# Side-chain swaps in a nanobody against a virion structural protein

The starting design is a nanobody that lies across a virion structural protein, with CDR3 against the target's strands and CDR2 and the framework against a neighbouring loop. Structures and outcomes here are all model predictions, and experiments might show otherwise.

Target sequence: MANSFKLKTFDGSSTAANTDMTIYTCPASTEATIIGMSIANITTSQITVDVKVENNDGDNIFIIRDAPIPSGGTLIPVGGDQKLVLEASDLVKVQSDTANSADTALSVLEIS

Starting nanobody: EVQLVESGGGLVQAGGSLRLSCVASGITIGKRQMAWYRQPPGNERDWVATIDKGKLNYADSVKGRFTVSRDNAKNTLYLQMNSLEPEDTATYYCWDDRDQIWGQGTLVTVSS

Predicted starting complex, target first:
Amino acid sequence: MANSFKLKTFDGSSTAANTDMTIYTCPASTEATIIGMSIANITTSQITVDVKVENNDGDNIFIIRDAPIPSGGTLIPVGGDQKLVLEASDLVKVQSDTANSADTALSVLEIS
Amino acid sequence: EVQLVESGGGLVQAGGSLRLSCVASGITIGKRQMAWYRQPPGNERDWVATIDKGKLNYADSVKGRFTVSRDNAKNTLYLQMNSLEPEDTATYYCWDDRDQIWGQGTLVTVSS
Repeated sequence: MANSFKLKTFDGSSTAANTDMTIYTCPASTEATIIGMSIANITTSQITVDVKVENNDGDNIFIIRDAPIPSGGTLIPVGGDQKLVLEASDLVKVQSDTANSADTALSVLEIS
Repeated sequence: EVQLVESGGGLVQAGGSLRLSCVASGITIGKRQMAWYRQPPGNERDWVATIDKGKLNYADSVKGRFTVSRDNAKNTLYLQMNSLEPEDTATYYCWDDRDQIWGQGTLVTVSS
């Protein structure tokens, strides 16, 4: 059993508008704990974001839906005492209504 | 191992057309959200188009001029680019959202 701390990032300049963007795919033979997540609005206008987990069966569960982030603002969907546990092949996804808009960082503990 | 290999780039005059190809191995593109991005000289990578099953999304700057499609039998993603403008000059990248895999890129230069 190996424990590995990882930082996963998604460059907001690559944000596709109105499209789920995968931030993290839990690797095979791995269980992962999301210990923190941030989404920063890098534009000059308010954006609206969704955060979802997709399980291996294709079920999509919103962690955050339609959350506004003002210009210069940051949303913390996972942080503090809340932990989010993923099994192999589970996904964390972010959607923004605005292209080129959402810098995302994810701190993960992987146990394999 | 997932690999994406782009081809079809080149020099073209404004108003012209090009068709880019991205051959995938290690994944089945018909089951994946796939995308095209481009990086203009001296600028950050910018989203162009996304295909997920039957759902297509386009950046406003290319809507009506570019078409994303795929051939599942050849495991190949396409970008048909029509009415090209000098502002479309960029290195174009194929992208697999789930595993966050980039291709090597293919350069498109649009001259006036």

Numbering runs sequentially along each chain, without an antibody scheme. In CDR3, Trp95, Asp97, Arg98 and Gln100 meet a target surface formed by Phe10, Met21 to Ile23, Thr25 and Leu91. In CDR2, Thr50 and Asn57 meet target Thr19, while Gln33 of CDR1 hydrogen-bonds to the backbone of target Asp20. Framework residues Tyr37, Glu44, Asp46 and Trp47 reach further along the loop and to target Asn100. Each round is compared with the best design so far.

## N57F

If N57F is made, binding to the target is predicted to be poorer. Binder Asn57 hydrogen-bonds to target Thr19, which phenylalanine cannot do, and the variant has no reliable pose. The ring may be too bulky beside this loop, so the starting design stays.

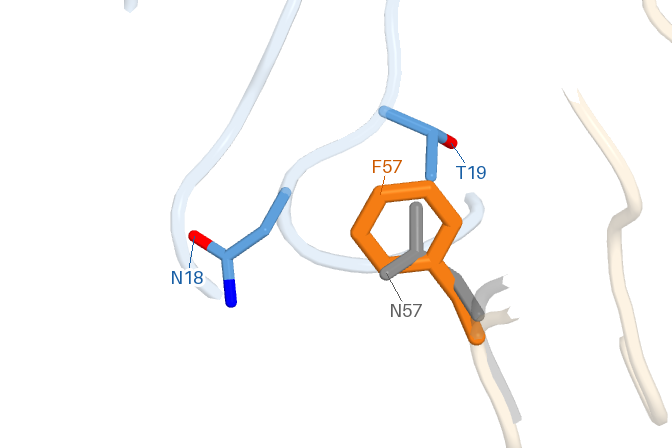
N57F near target Asn18 and Thr19, with the old side chain gray, the new one orange and target residues blue. Here and below, any dashes link polar atoms that lie close in one sampled model; a bond that most other predictions lack is treated as absent in the text.

## T50L + R98Y

For this binder, T50L + R98Y is predicted to hinder binding. Binder Thr50 rests on target Thr19, while Arg98 lies against target Leu91 and bonds through its backbone to Thr25. With a longer branch at one site and a rigid ring at the other, the binder finds no clear placement. Either swap could be responsible.

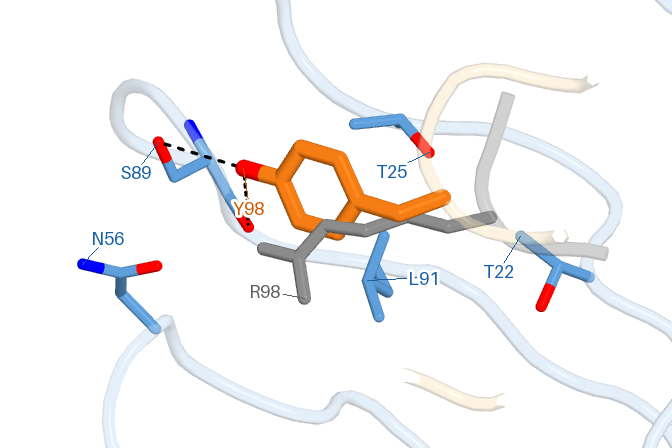
R98Y near target Thr25 and Leu91.

## D97E + Q100R

With D97E + Q100R, the model suggests the binder may well bind the target less avidly. Binder Asp97 hydrogen-bonds to both the side chain and backbone of target Thr22, and Gln100 to the backbone of Thr22 and Ile23. Both replacements are longer and might overshoot these partners, though the pose is too uncertain to tell.

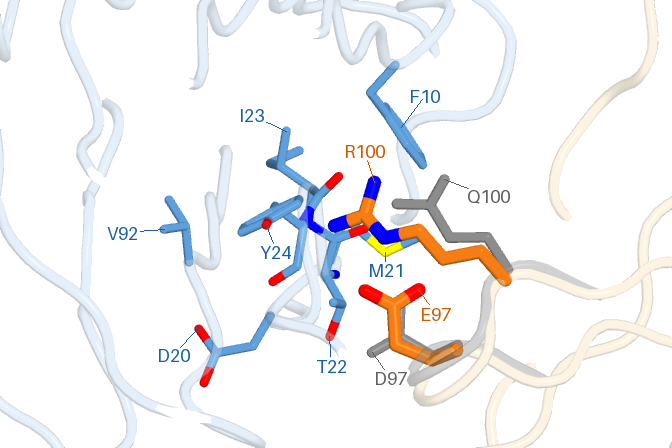
D97E + Q100R laid onto the earlier pose, near target Met21, Thr22 and Ile23.

## N57Y + R98I

The N57Y + R98I change is expected to hurt binding. Tyrosine brings a large ring to the binder's contact with target Thr19, and isoleucine replaces the flexible arginine beside target Leu91. No dependable complex emerges. The tyrosine may share the difficulty of phenylalanine, but the pair does not separate the two effects.

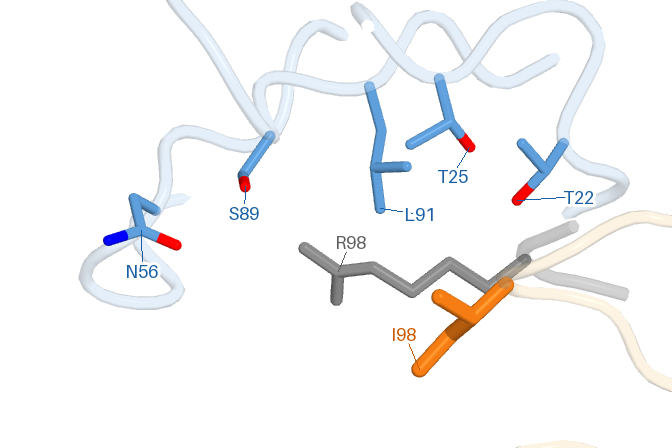
R98I laid onto the earlier pose, near target Thr25 and Leu91.

## R98L + Q100T

As for R98L + Q100T, the binder ends up binding worse in the prediction. Both CDR3 side chains become shorter. Leucine gives up arginine's charge and reach near target Leu91, and threonine may fall short of the target backbone at Thr22 and Ile23. Where the variant sits is unresolved.

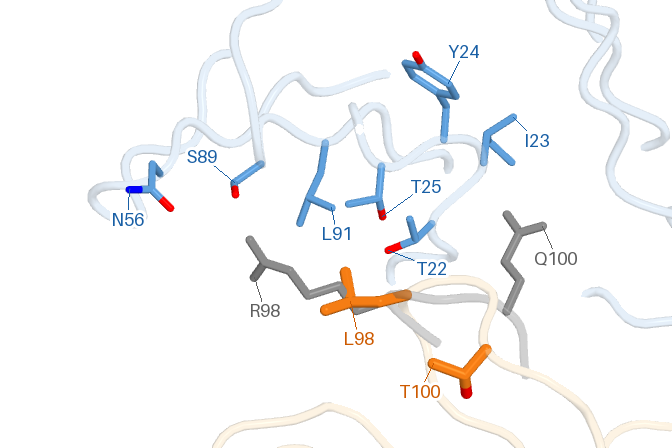
R98L + Q100T laid onto the earlier pose, near target Thr22, Ile23, Thr25 and Leu91.

## T50L + N57T

Predicted affinity following T50L + N57T, with the best design so far as reference, decreases. These swaps alter both CDR2 contacts with target Thr19, the packing of Thr50 and the hydrogen bond of Asn57. Leucine might crowd the loop, but without a trustworthy pose neither swap can be singled out.

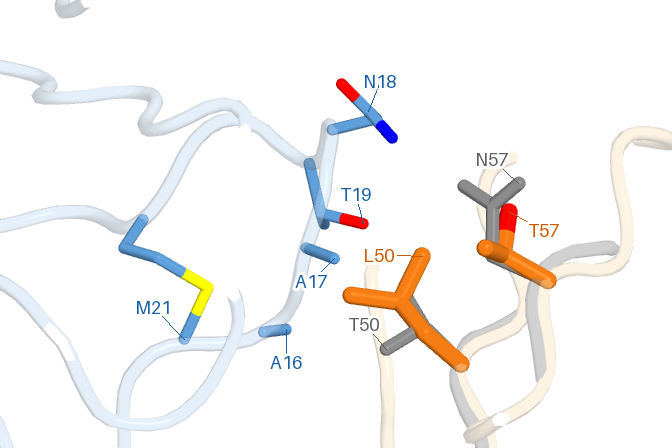
T50L + N57T laid onto the earlier pose, near target Asn18, Thr19 and Met21.

## N57S + R98E

If N57S + R98E is made, binding is predicted to be weaker. Serine shortens the binder's reach toward target Thr19, and glutamate reverses the charge beside target Thr25 and Leu91. A negative charge may be unwelcome on this acidic target, although the variant's placement is too doubtful to confirm it.

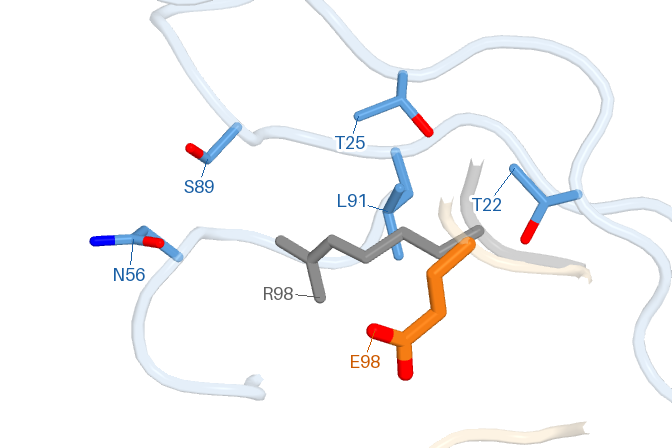
R98E laid onto the earlier pose, near target Thr25 and Leu91.

## W95M + D97S

For this binder, W95M + D97S hinders modelled binding. Binder Trp95 covers target Phe10 and Met21, while Asp97 presses on Met21 and bonds to Thr22. The pair removes an aromatic ring and a carboxylate together, and no convincing arrangement replaces the old one.

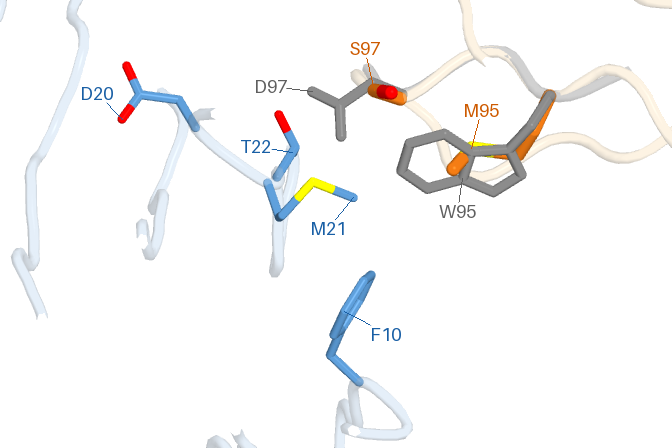
W95M + D97S laid onto the earlier pose, near target Phe10, Met21 and Thr22.

## K55R

With K55R, the binder is expected to hold the target less tightly. Lys55, in CDR2, only grazes target Asn18, and arginine keeps its positive charge. Yet the variant has no well-defined pose, a result this faint contact does not explain. The starting design remains the best so far.

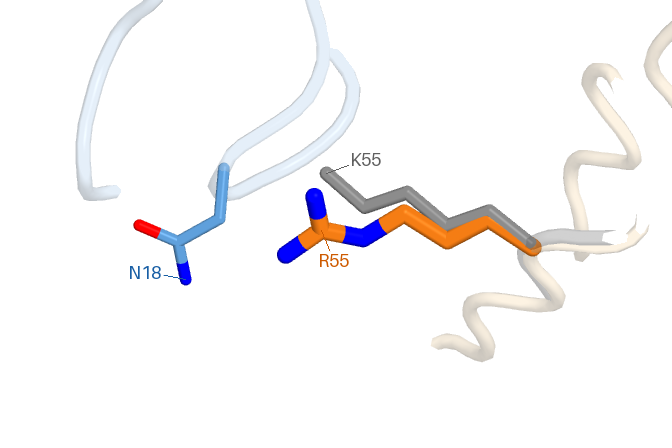
K55R laid onto the earlier pose, near target Asn18.

## W95F

The W95F change is predicted to help binding greatly. Tryptophan sits against target Phe10 and Met21, whereas phenylalanine only brushes Phe10, so the gain is not from extra contact at this position. The smaller ring may let the rest of the binder settle more comfortably against the target. W95F is carried forward.

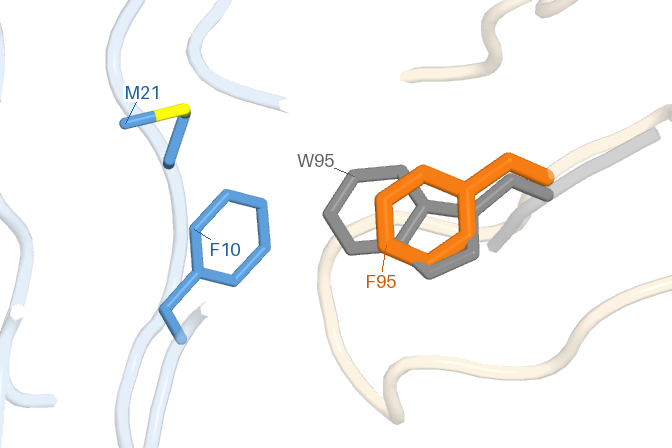
W95F near target Phe10 and Met21.

## N57V + Q100H

As for N57V + Q100H, the binder ends up with better predicted binding. Binder Asn57, which by now bonds to target Thr19 and the Asn18 backbone, gives way to a valine that only skims Ala17 to Thr19. His100 keeps the bond to the target's Thr22 backbone and trades the one to Ile23 for packing against Phe10 and Ile23.

The new packing might outweigh the lost hydrogen bonds, or the compact valine might suit the loop better. The credit cannot be divided, and both swaps are kept.

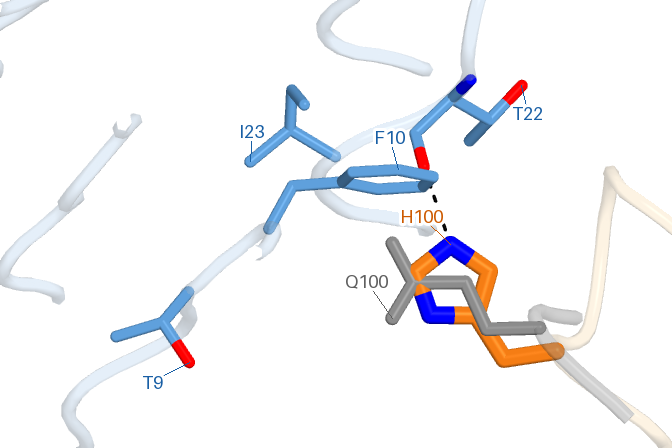
Q100H near target Phe10, Thr22 and Ile23.

## R98N

Computed affinity following R98N falls below that of the best design so far. Binder Asn98 keeps the backbone hydrogen bond to target Thr25 but loses the packing that arginine now makes there. Val57 gains contact with target Thr19, evidently without compensating. Arginine's length or charge seems to add something beyond the backbone bond, and it stays.

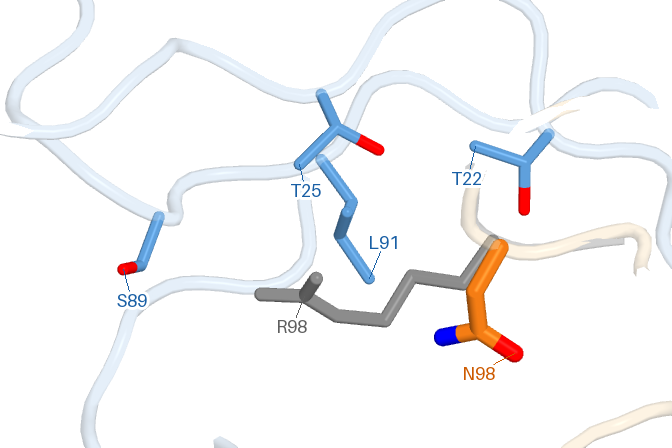
R98N near target Thr25 and Leu91.

## F95W

If F95W is made, modelled binding is poorer. Binder Phe95 has no persistent target contact at this stage, and the restored tryptophan does lie against target Phe10. More contact again goes with a worse prediction, which supports the inference that the larger ring fits less well. Phenylalanine is retained.

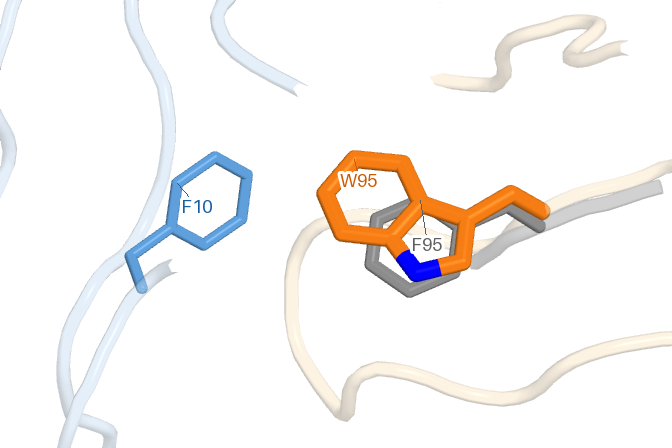
F95W near target Phe10.

## R98L

For this binder, R98L is expected to hinder binding severely. Binder Arg98 rests on target Thr25 and bonds to it through the backbone, but with leucine no credible pose remains. Although target Leu91 is nearby, a hydrophobic side chain alone apparently cannot stand in for the long, charged one.

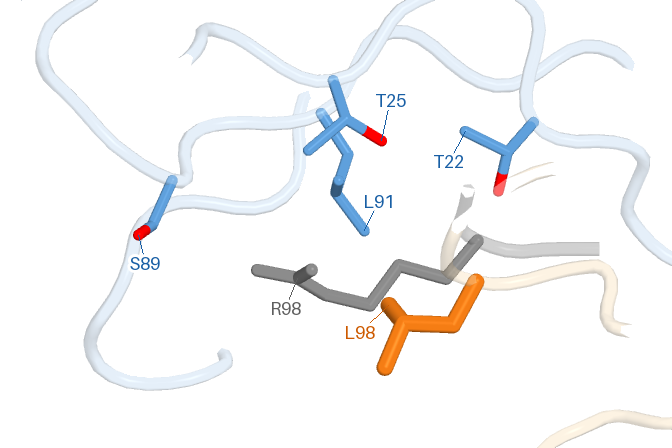
R98L laid onto the earlier pose, near target Thr25 and Leu91.

## D97V

With D97V, the binder is predicted to bind the target far less avidly. Valine could in principle pack against target Met21, but its side chain cannot accept hydrogen bonds from Thr22 as aspartate can. The complex becomes uncertain, suggesting that this polar attachment helps hold CDR3 in place.

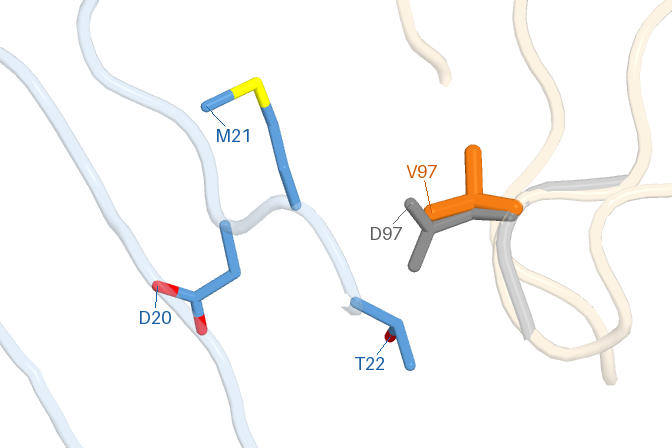
D97V laid onto the earlier pose, near target Met21 and Thr22.

## T50S + D97Y

The T50S + D97Y change hurts predicted binding badly. Serine removes a methyl group from the binder's contact with target Thr19, and tyrosine puts a large ring where aspartate meets target Thr22. No settled pose results. Losing Asp97 may be enough, given the previous round, so little is learned about serine.

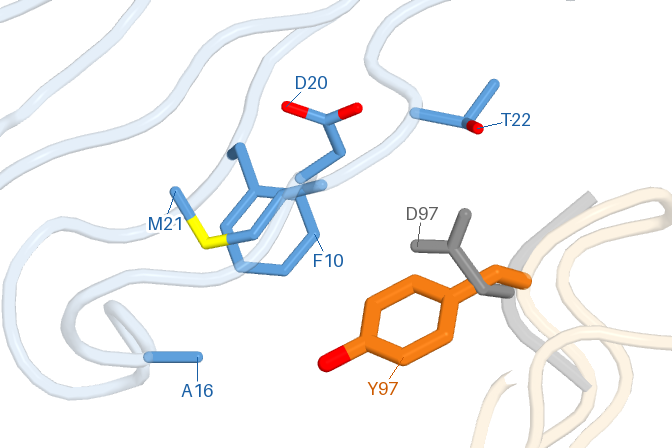
D97Y laid onto the earlier pose, near target Asp20, Met21 and Thr22.

## T50V + H100Q

As for T50V + H100Q, the binder ends up binding better in the model. Val50 keeps threonine's shape and its packing on target Thr19, with a methyl in place of the hydroxyl. The restored Gln100 keeps histidine's contacts with target Phe10 and the Thr22 backbone, but not Ile23.

Elsewhere, binder Gln33 gains packing on target Asp20, Asp46 moves its hydrogen bond from target Asn100 to Ser14, and the Trp47 backbone also bonds to Ser14. Binder Glu44 loses its bond to target Ser13 but leaves the like-charged Asp11. This adjustment may contribute to the gain, though it cannot be assigned to either swap. Both are carried forward.

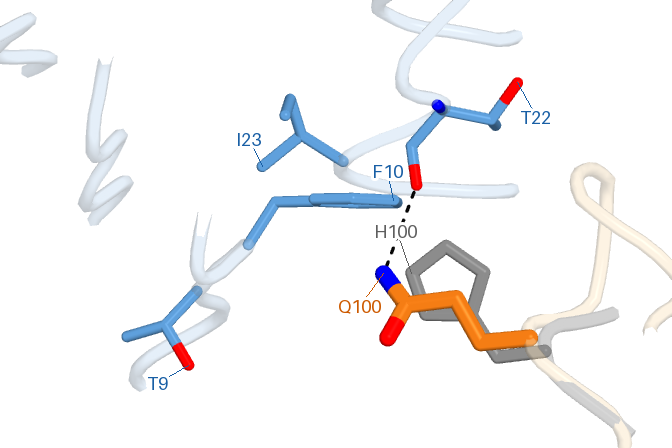
H100Q near target Phe10, Thr22 and Ile23.

## K55N + R98S

Following K55N + R98S, expected affinity drops far below that of the best design so far. Binder Lys55 now bonds to the backbone of target Asn18, while Arg98 lies on target Leu91 and keeps its backbone bond to Thr25. The pair shortens both side chains and removes both positive charges, leaving the binder without a clear position. Neither swap is kept.

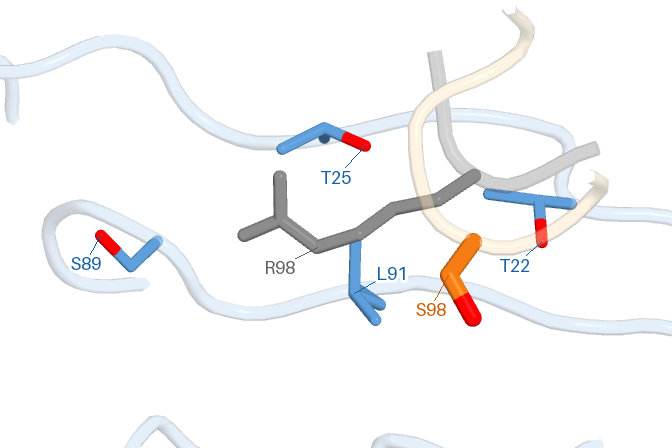
R98S near target Thr25 and Leu91.

## What this target wants from a binder

The best design overall carries T50V + N57V + W95F. It is predicted to bind far better than the start, with a confidently modelled interface.

Final nanobody: EVQLVESGGGLVQAGGSLRLSCVASGITIGKRQMAWYRQPPGNERDWVAVIDKGKLVYADSVKGRFTVSRDNAKNTLYLQMNSLEPEDTATYYCFDDRDQIWGQGTLVTVSS

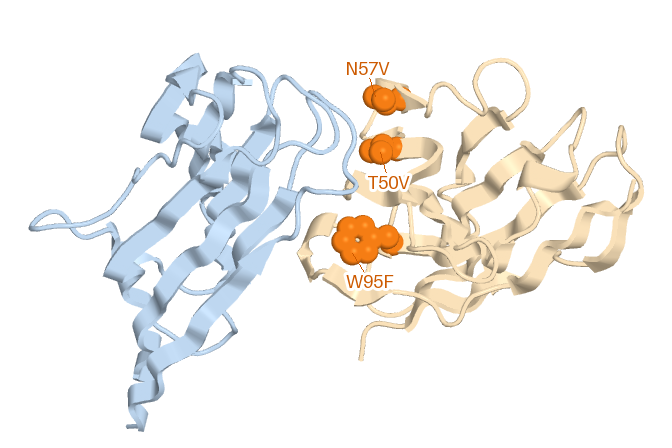
The final complex, with the target pale blue, the binder pale orange and side chains that differ from the start as orange spheres.

Along the target's strands, the predictions favor a CDR3 with a short hydrogen-bond acceptor, Asp97, at target Thr22, and a long cationic residue, Arg98, by target Thr25 and Leu91. Every variant that replaces either fares worse. Beside target Phe10, they favor phenylalanine over tryptophan at binder position 95, the one gain traced to a single swap. Glutamine and histidine at position 100 both reach Phe10 and the Thr22 backbone.

Along the target's loop, the predictions favor compact side chains near Thr19, with valine at binder positions 50 and 57, although each arrives in a pair. They also favor keeping Lys55, which reaches the target's Asn18 backbone. Binder Gln33 holds target Asp20, and Tyr37, Asp46 and Trp47 gather around target Ser14. These residues are never swapped, so their preferences are unknown, as is the cost of binder Asp52 lying near the like-charged Asp20.

The predictions argue against aromatic bulk at binder position 57, loss of the aspartate at 97, and shorter or uncharged residues at 98. They also caution against assuming that a larger side chain with more contact makes a better fit.